# Side-chain substitutions in a minibinder against D-ribose pyranase

An acidic loop poses an awkward chemical problem for a binder. Its carboxylates are well solvated and costly to bury, yet they lie beside the nonpolar groups that a partner might cover. The site considered here, on bacterial D-ribose pyranase, is of this kind, with aspartates flanking a phenylalanine and a proline.

Target sequence: MLKSIDPILTPDLLWLLASMGHGDDLVFVDANHPATRIAQSTHSQRLIQLPGISMETAIRAIMSVYPLDDFDPDPVRVMMPVDDPERVPDVQRAVLAEIERAAGRSVTPGKLARPDFYRAAAAGFGVVQVGDSRGYGCFLIRKGVIS

Starting minibinder, 94 residues: SEEVEEAVEELLELAKKYLTEEQYKKFKRNLEFVAKYRGDNFEKWGQFLVYFFRNYAPVEVGVLRKFLEIVARYKGLSGEELEKFVEKYVREYQ

All structures and effects on binding described here come from computational prediction, not from laboratory measurement.

The starting binder meets the target through helices 2 and 3. Its Phe33, Val34, Gln47, Phe48 and Tyr51 surround target Phe71, while its Lys26, Arg29 and Arg38 form salt bridges with target Asp72, Asp74 and Asp70, respectively. Each design is made from, and compared with, the best so far, termed the incumbent. Substitutions always refer to the binder.

## R29I and Y56Q

The design combining R29I and Y56Q is predicted to be a worse binder. In the incumbent, binder Arg29 rests on target Pro73 and pairs with Asp74, while binder Tyr56 hydrogen-bonds to target Arg142. The variant has no reliably modelled placement. Isoleucine cannot keep the salt bridge, but the loss cannot be assigned to either substitution alone.

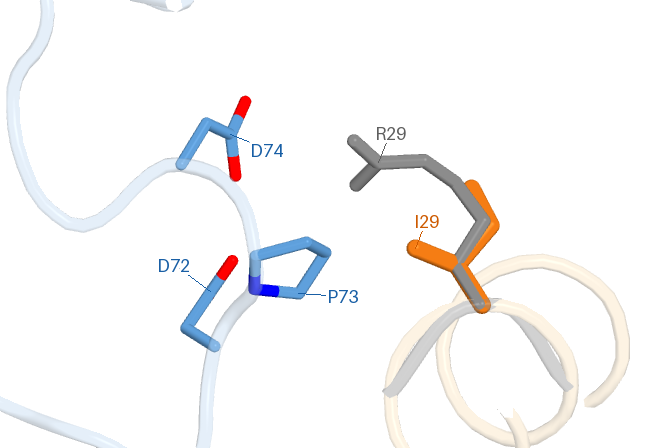
R29I overlaid on the incumbent's pose near target Asp72, Pro73 and Asp74, with the old side chain gray, the new one orange and target residues blue. Throughout, dashed lines are the polar contacts of just the one model drawn; the discussion ignores those that don't recur across predictions.

## F33Y

F33Y is expected to make the design bind the target worse. Binder Phe33, on helix 2, lies against target Phe71, Asp72 and Pro73, whereas with tyrosine the arrangement of the complex becomes uncertain. The added hydroxyl may lengthen the side chain beyond what this spot accommodates.

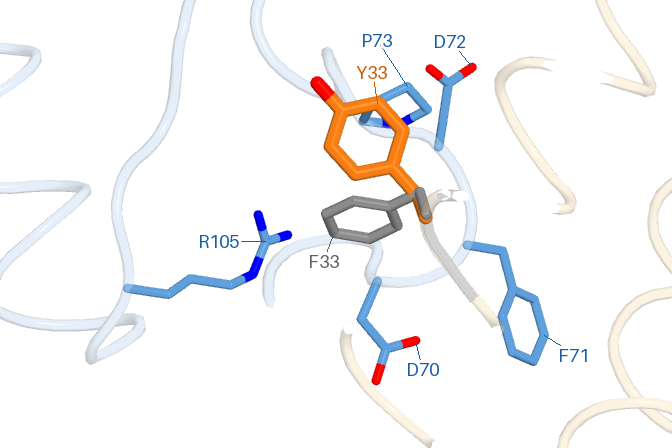
F33Y overlaid on the incumbent's pose, with target Asp70 to Pro73 and Arg105.

## R38L

The R38L variant should, by prediction, bind about as well as the incumbent. This helix 2 position gives up its salt bridge with target Asp70 and contacts Phe71 instead, and binder Asn30 gains a hydrogen bond to the backbone of that phenylalanine. The gains plausibly offset the loss, and Arg38 is retained.

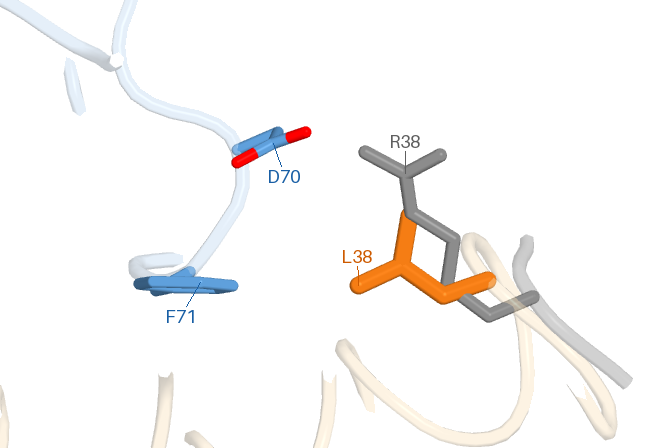
R38L beside target Asp70 and Phe71.

## F42Y

F42Y is modelled as a neutral change. Neither ring at this helix 3 position makes a persistent contact with the target, which probably explains why the hydroxyl matters little. The substitution is not kept.

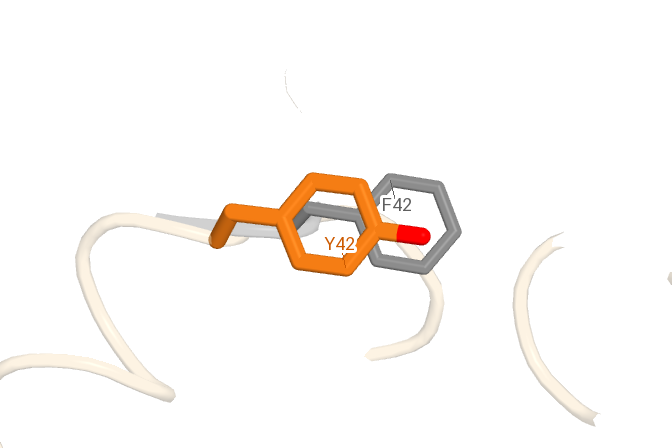
F42Y, with no target residue near enough to be drawn.

## V34E

V34E makes the design bind worse in the prediction. Binder Val34, on helix 2, touches target Phe71, and the glutamate variant cannot be placed with confidence. A likely reason is that a carboxylate is poorly suited to covering an aromatic ring, especially one flanked by aspartates. The starting design remains the incumbent.

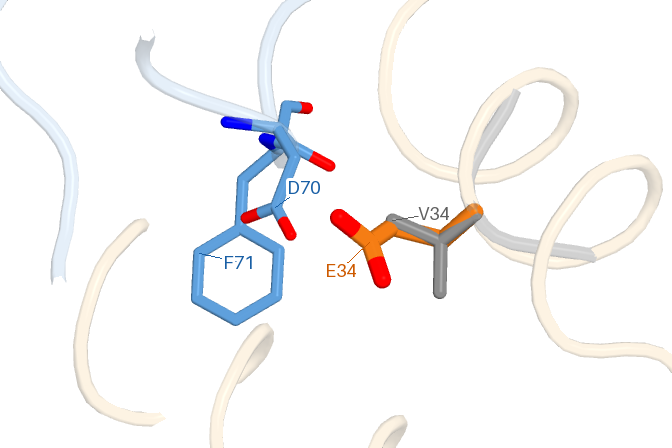
V34E overlaid on the incumbent's pose, with target Asp70 and Phe71.

## Y37L

The Y37L variant is expected to bind more tightly than the incumbent. Binder Tyr37, on helix 2, has no lasting target contact, whereas leucine settles against target Asp70 and Arg105. Binder Asn30 also trades its packing against target Asp72 for a hydrogen bond to the Phe71 backbone, and binder Lys26 no longer sits near the like charge of target Arg142. The smaller, branched side chain may let the helix seat better along the loop. Y37L is carried forward.

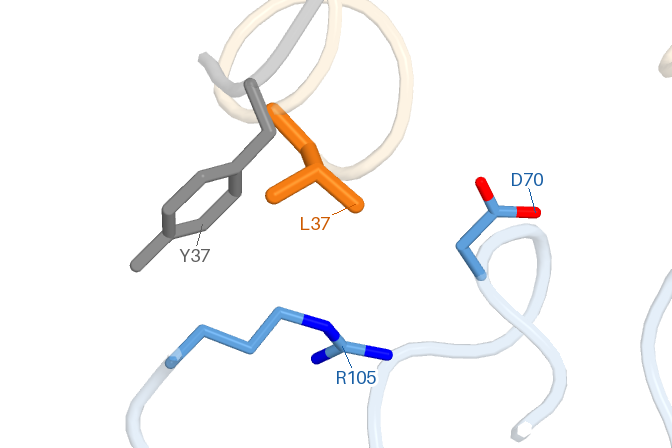
Y37L beside target Asp70 and Arg105.

## R29E and Y51E

Together, R29E and Y51E give what is predicted to be a far worse binder. In the incumbent, Arg29 engages target Pro73 and Asp74, and binder Tyr51, on helix 3, lies against target His22 and Phe71. No dependable complex emerges for the variant. Two new carboxylates would probably be repelled by the acidic loop, and an aromatic contact is removed as well, but these effects cannot be separated.

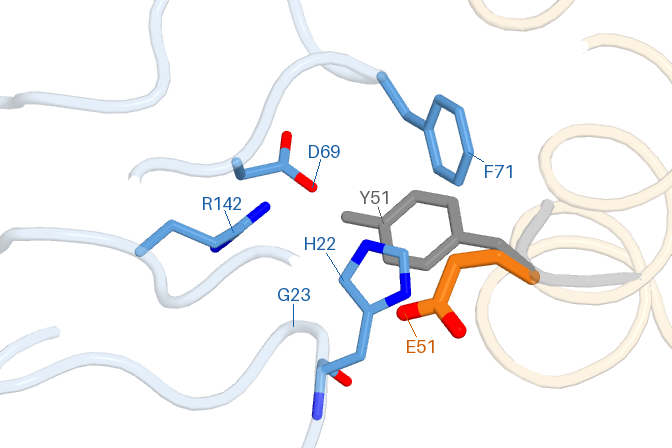
Y51E overlaid on the incumbent's pose, with target His22, Gly23, Asp69, Phe71 and Arg142.

## N30F

N30F is computed to make the design bind better. Binder Asn30, on helix 2, offers a hydrogen bond to the backbone of target Phe71, while phenylalanine spreads across Phe71, Asp72 and Pro73. The salt bridge between binder Lys26 and target Asp72 disappears. Covering the target's phenyl and proline rings appears to be worth more than the polar contacts surrendered. The incumbent now carries N30F and Y37L.

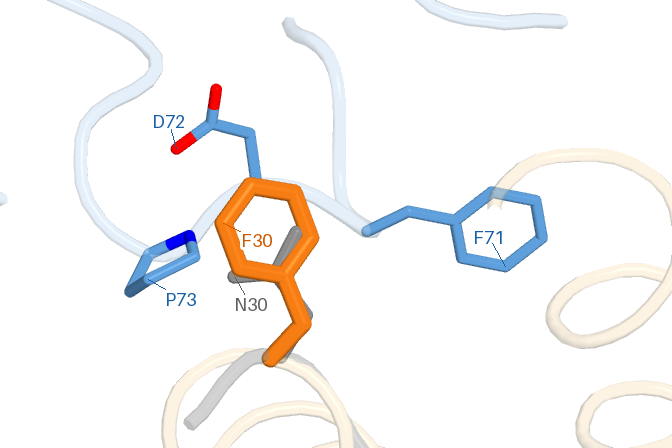
N30F beside target Phe71, Asp72 and Pro73.

## Y51L

The Y51L variant is predicted to bind far less tightly than the incumbent. Leucine still touches target His22 and Phe71, as tyrosine does. Elsewhere, binder Gln47 loses contact with target Phe71, and binder Arg29 gains a salt bridge to target Asp72. These modest shifts do not explain so large a loss, although leucine may be a poor substitute for the broad, flat phenol ring.

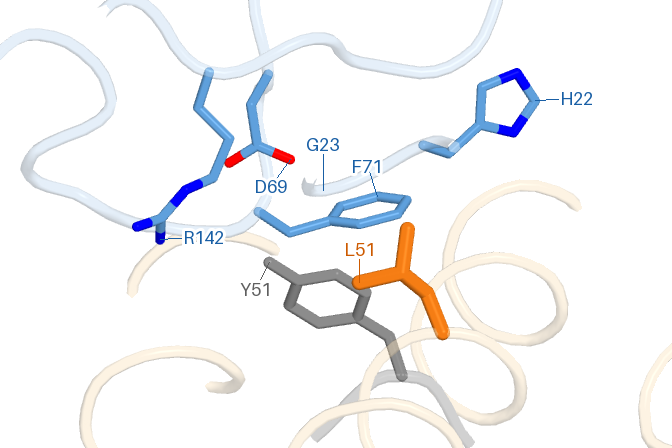
Y51L with target His22, Gly23, Asp69, Phe71 and Arg142.

## F33H

F33H is, by computation, a roughly neutral change. Binder Phe33 now spans target Asp70 to Pro73. Histidine keeps the contacts with Phe71 and Pro73 and hydrogen-bonds to the Asp70 backbone, which may compensate for its smaller surface. Set beside F33Y, this suggests that a compact ring matters more here than the absence of polarity. Phe33 stays.

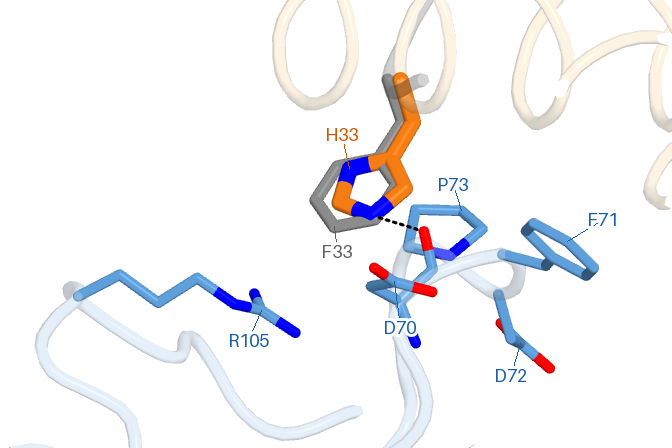
F33H with target Asp70 to Pro73 and Arg105.

## R29G

R29G is expected to weaken binding. Glycine only grazes target Pro73 and cannot replace arginine's salt bridge to Asp74. The missing contacts are a plausible cause, and glycine's low helix propensity may add to the cost in helix 2.

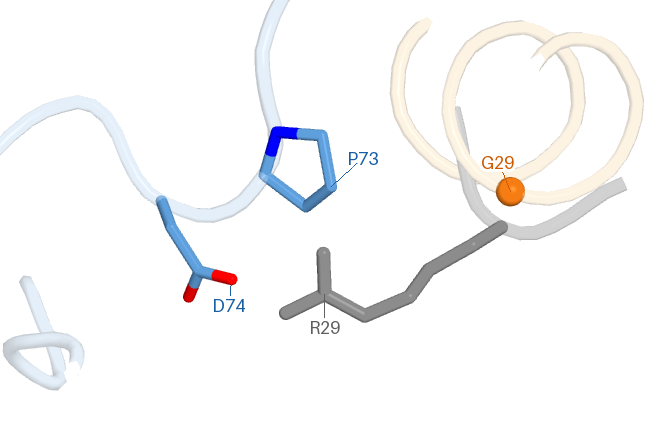
R29G beside target Pro73 and Asp74.

## F48Y

The F48Y variant should, according to the model, bind far less tightly than the incumbent. Binder Phe48 reaches from helix 3 to target Phe71, and with tyrosine no trustworthy binding arrangement is found. The hydroxyl may be forced into a close-packed, nonpolar space without a hydrogen-bonding partner, unlike the same addition at binder position 42, away from the target.

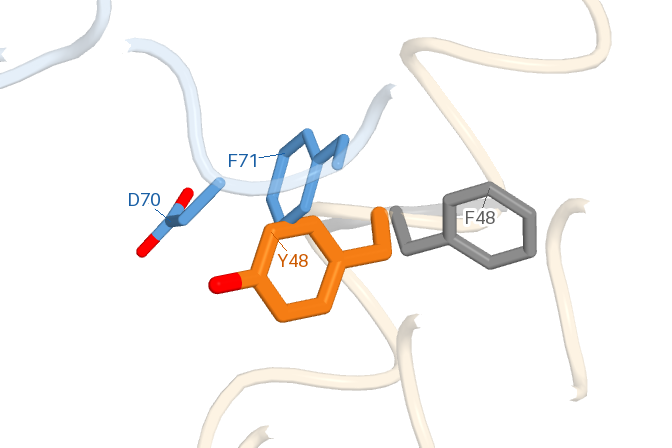
F48Y overlaid on the incumbent's pose, with target Asp70 and Phe71.

## R29H

R29H yields a predicted worse binder. Histidine preserves the packing against target Pro73, but the salt bridge to Asp74 becomes a hydrogen bond. Because histidine is shorter than arginine and mostly uncharged, this result, like that for glycine, suggests that the position needs positive charge and reach.

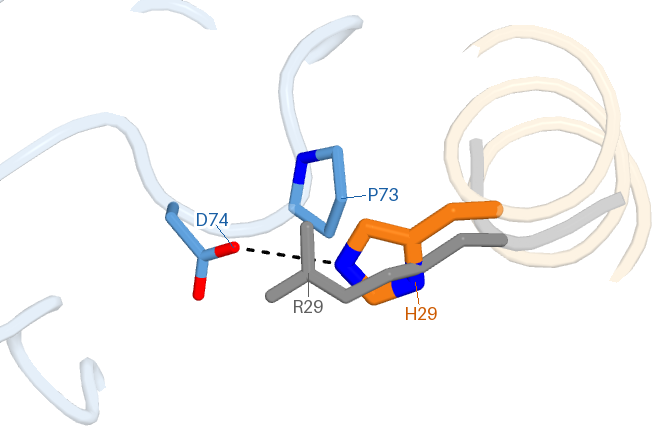
R29H beside target Pro73 and Asp74.

## F33R and L37Y

F33R with L37Y is modelled as making the design bind worse. Of the contacts made by binder Phe33, arginine keeps only target Pro73, and it brings a positive charge near target Arg105. The restored binder Tyr37 loses leucine's contact with target Asp70, while binder Tyr56 gains a hydrogen bond to target Asp72. The earlier Y37L result implicates the reversion, so the share due to arginine is unclear. The incumbent is unchanged.

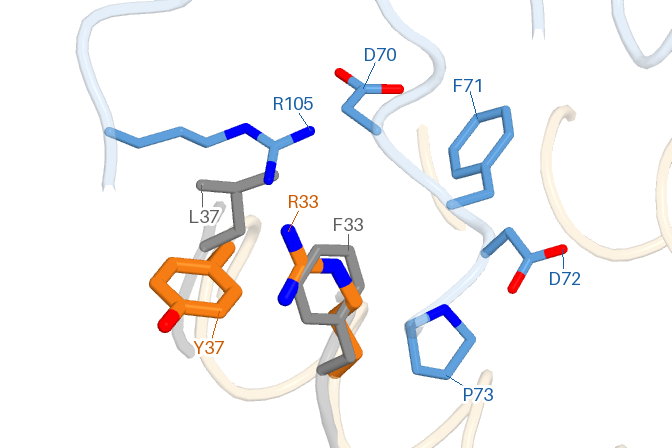
F33R and L37Y with target Asp70 to Pro73 and Arg105.

## R38F and N55R

The variant with R38F and N55R is predicted to bind far more tightly than the incumbent. Binder Phe38 replaces the salt bridge to target Asp70 with packing against Asp70 and Phe71. On helix 3, where Asn55 has no stable target contact, Arg55 hydrogen-bonds to the backbone of target His22. Binder Tyr51 also gains packing against target Asp69. The new ring may enclose target Phe71 more fully than leucine does in R38L, and the long arginine may extend the interface, but neither substitution is tested alone. Both are kept.

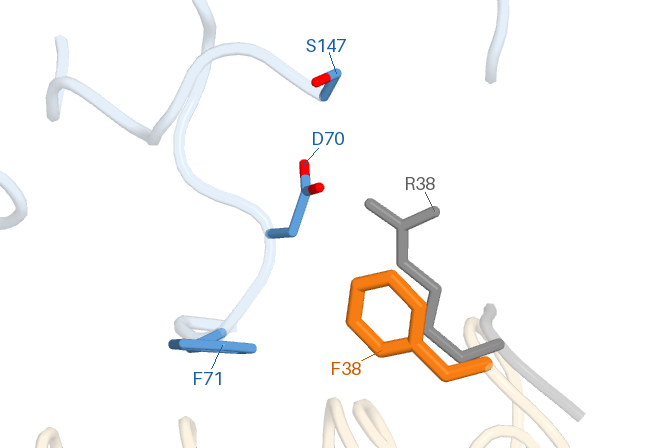
R38F with target Asp70, Phe71 and Ser147.

## The design carrying N30F, Y37L, R38F and N55R

The best design of the series has this sequence: SEEVEEAVEELLELAKKYLTEEQYKKFKRFLEFVAKLFGDNFEKWGQFLVYFFRRYAPVEVGVLRKFLEIVARYKGLSGEELEKFVEKYVREYQ

It is predicted to bind far better than the starting design, and its interface is modelled with confidence.

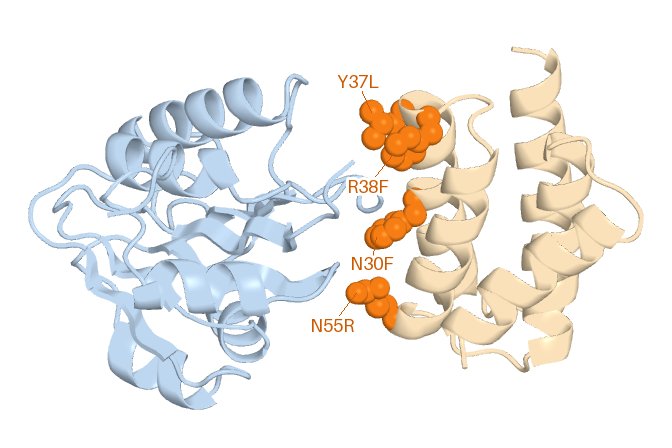
The whole final complex, with the target pale blue, the binder pale orange and the N30F, Y37L, R38F and N55R side chains as orange spheres.

Despite the site's acidity, the predictions favor a largely aromatic and aliphatic binder surface. Binder Phe33, Val34, Phe38, Gln47, Phe48 and Tyr51 enclose target Phe71, while binder Phe30 covers target Asp72 and Pro73. On the binder, the preference is for phenylalanine at 30 and 48, a compact ring at 33, valine over glutamate at 34, leucine over tyrosine at 37, and tyrosine at 51. Phe38 and Arg55 are supported as a pair.

Charge is favored selectively. The salt bridge from binder Arg29 to target Asp74 appears worth keeping, whereas those from binder positions 26 and 38 can be traded for packing. Hydrogen bonds from binder Tyr51, Arg55 and Tyr56 to target Asp69, His22 and Arg142, respectively, complete the modelled interface. The predictions disfavor glutamate facing the acidic loop, an added hydroxyl on binder Phe33 or Phe48, a shorter, uncharged residue at 29, and loss of the ring at 51.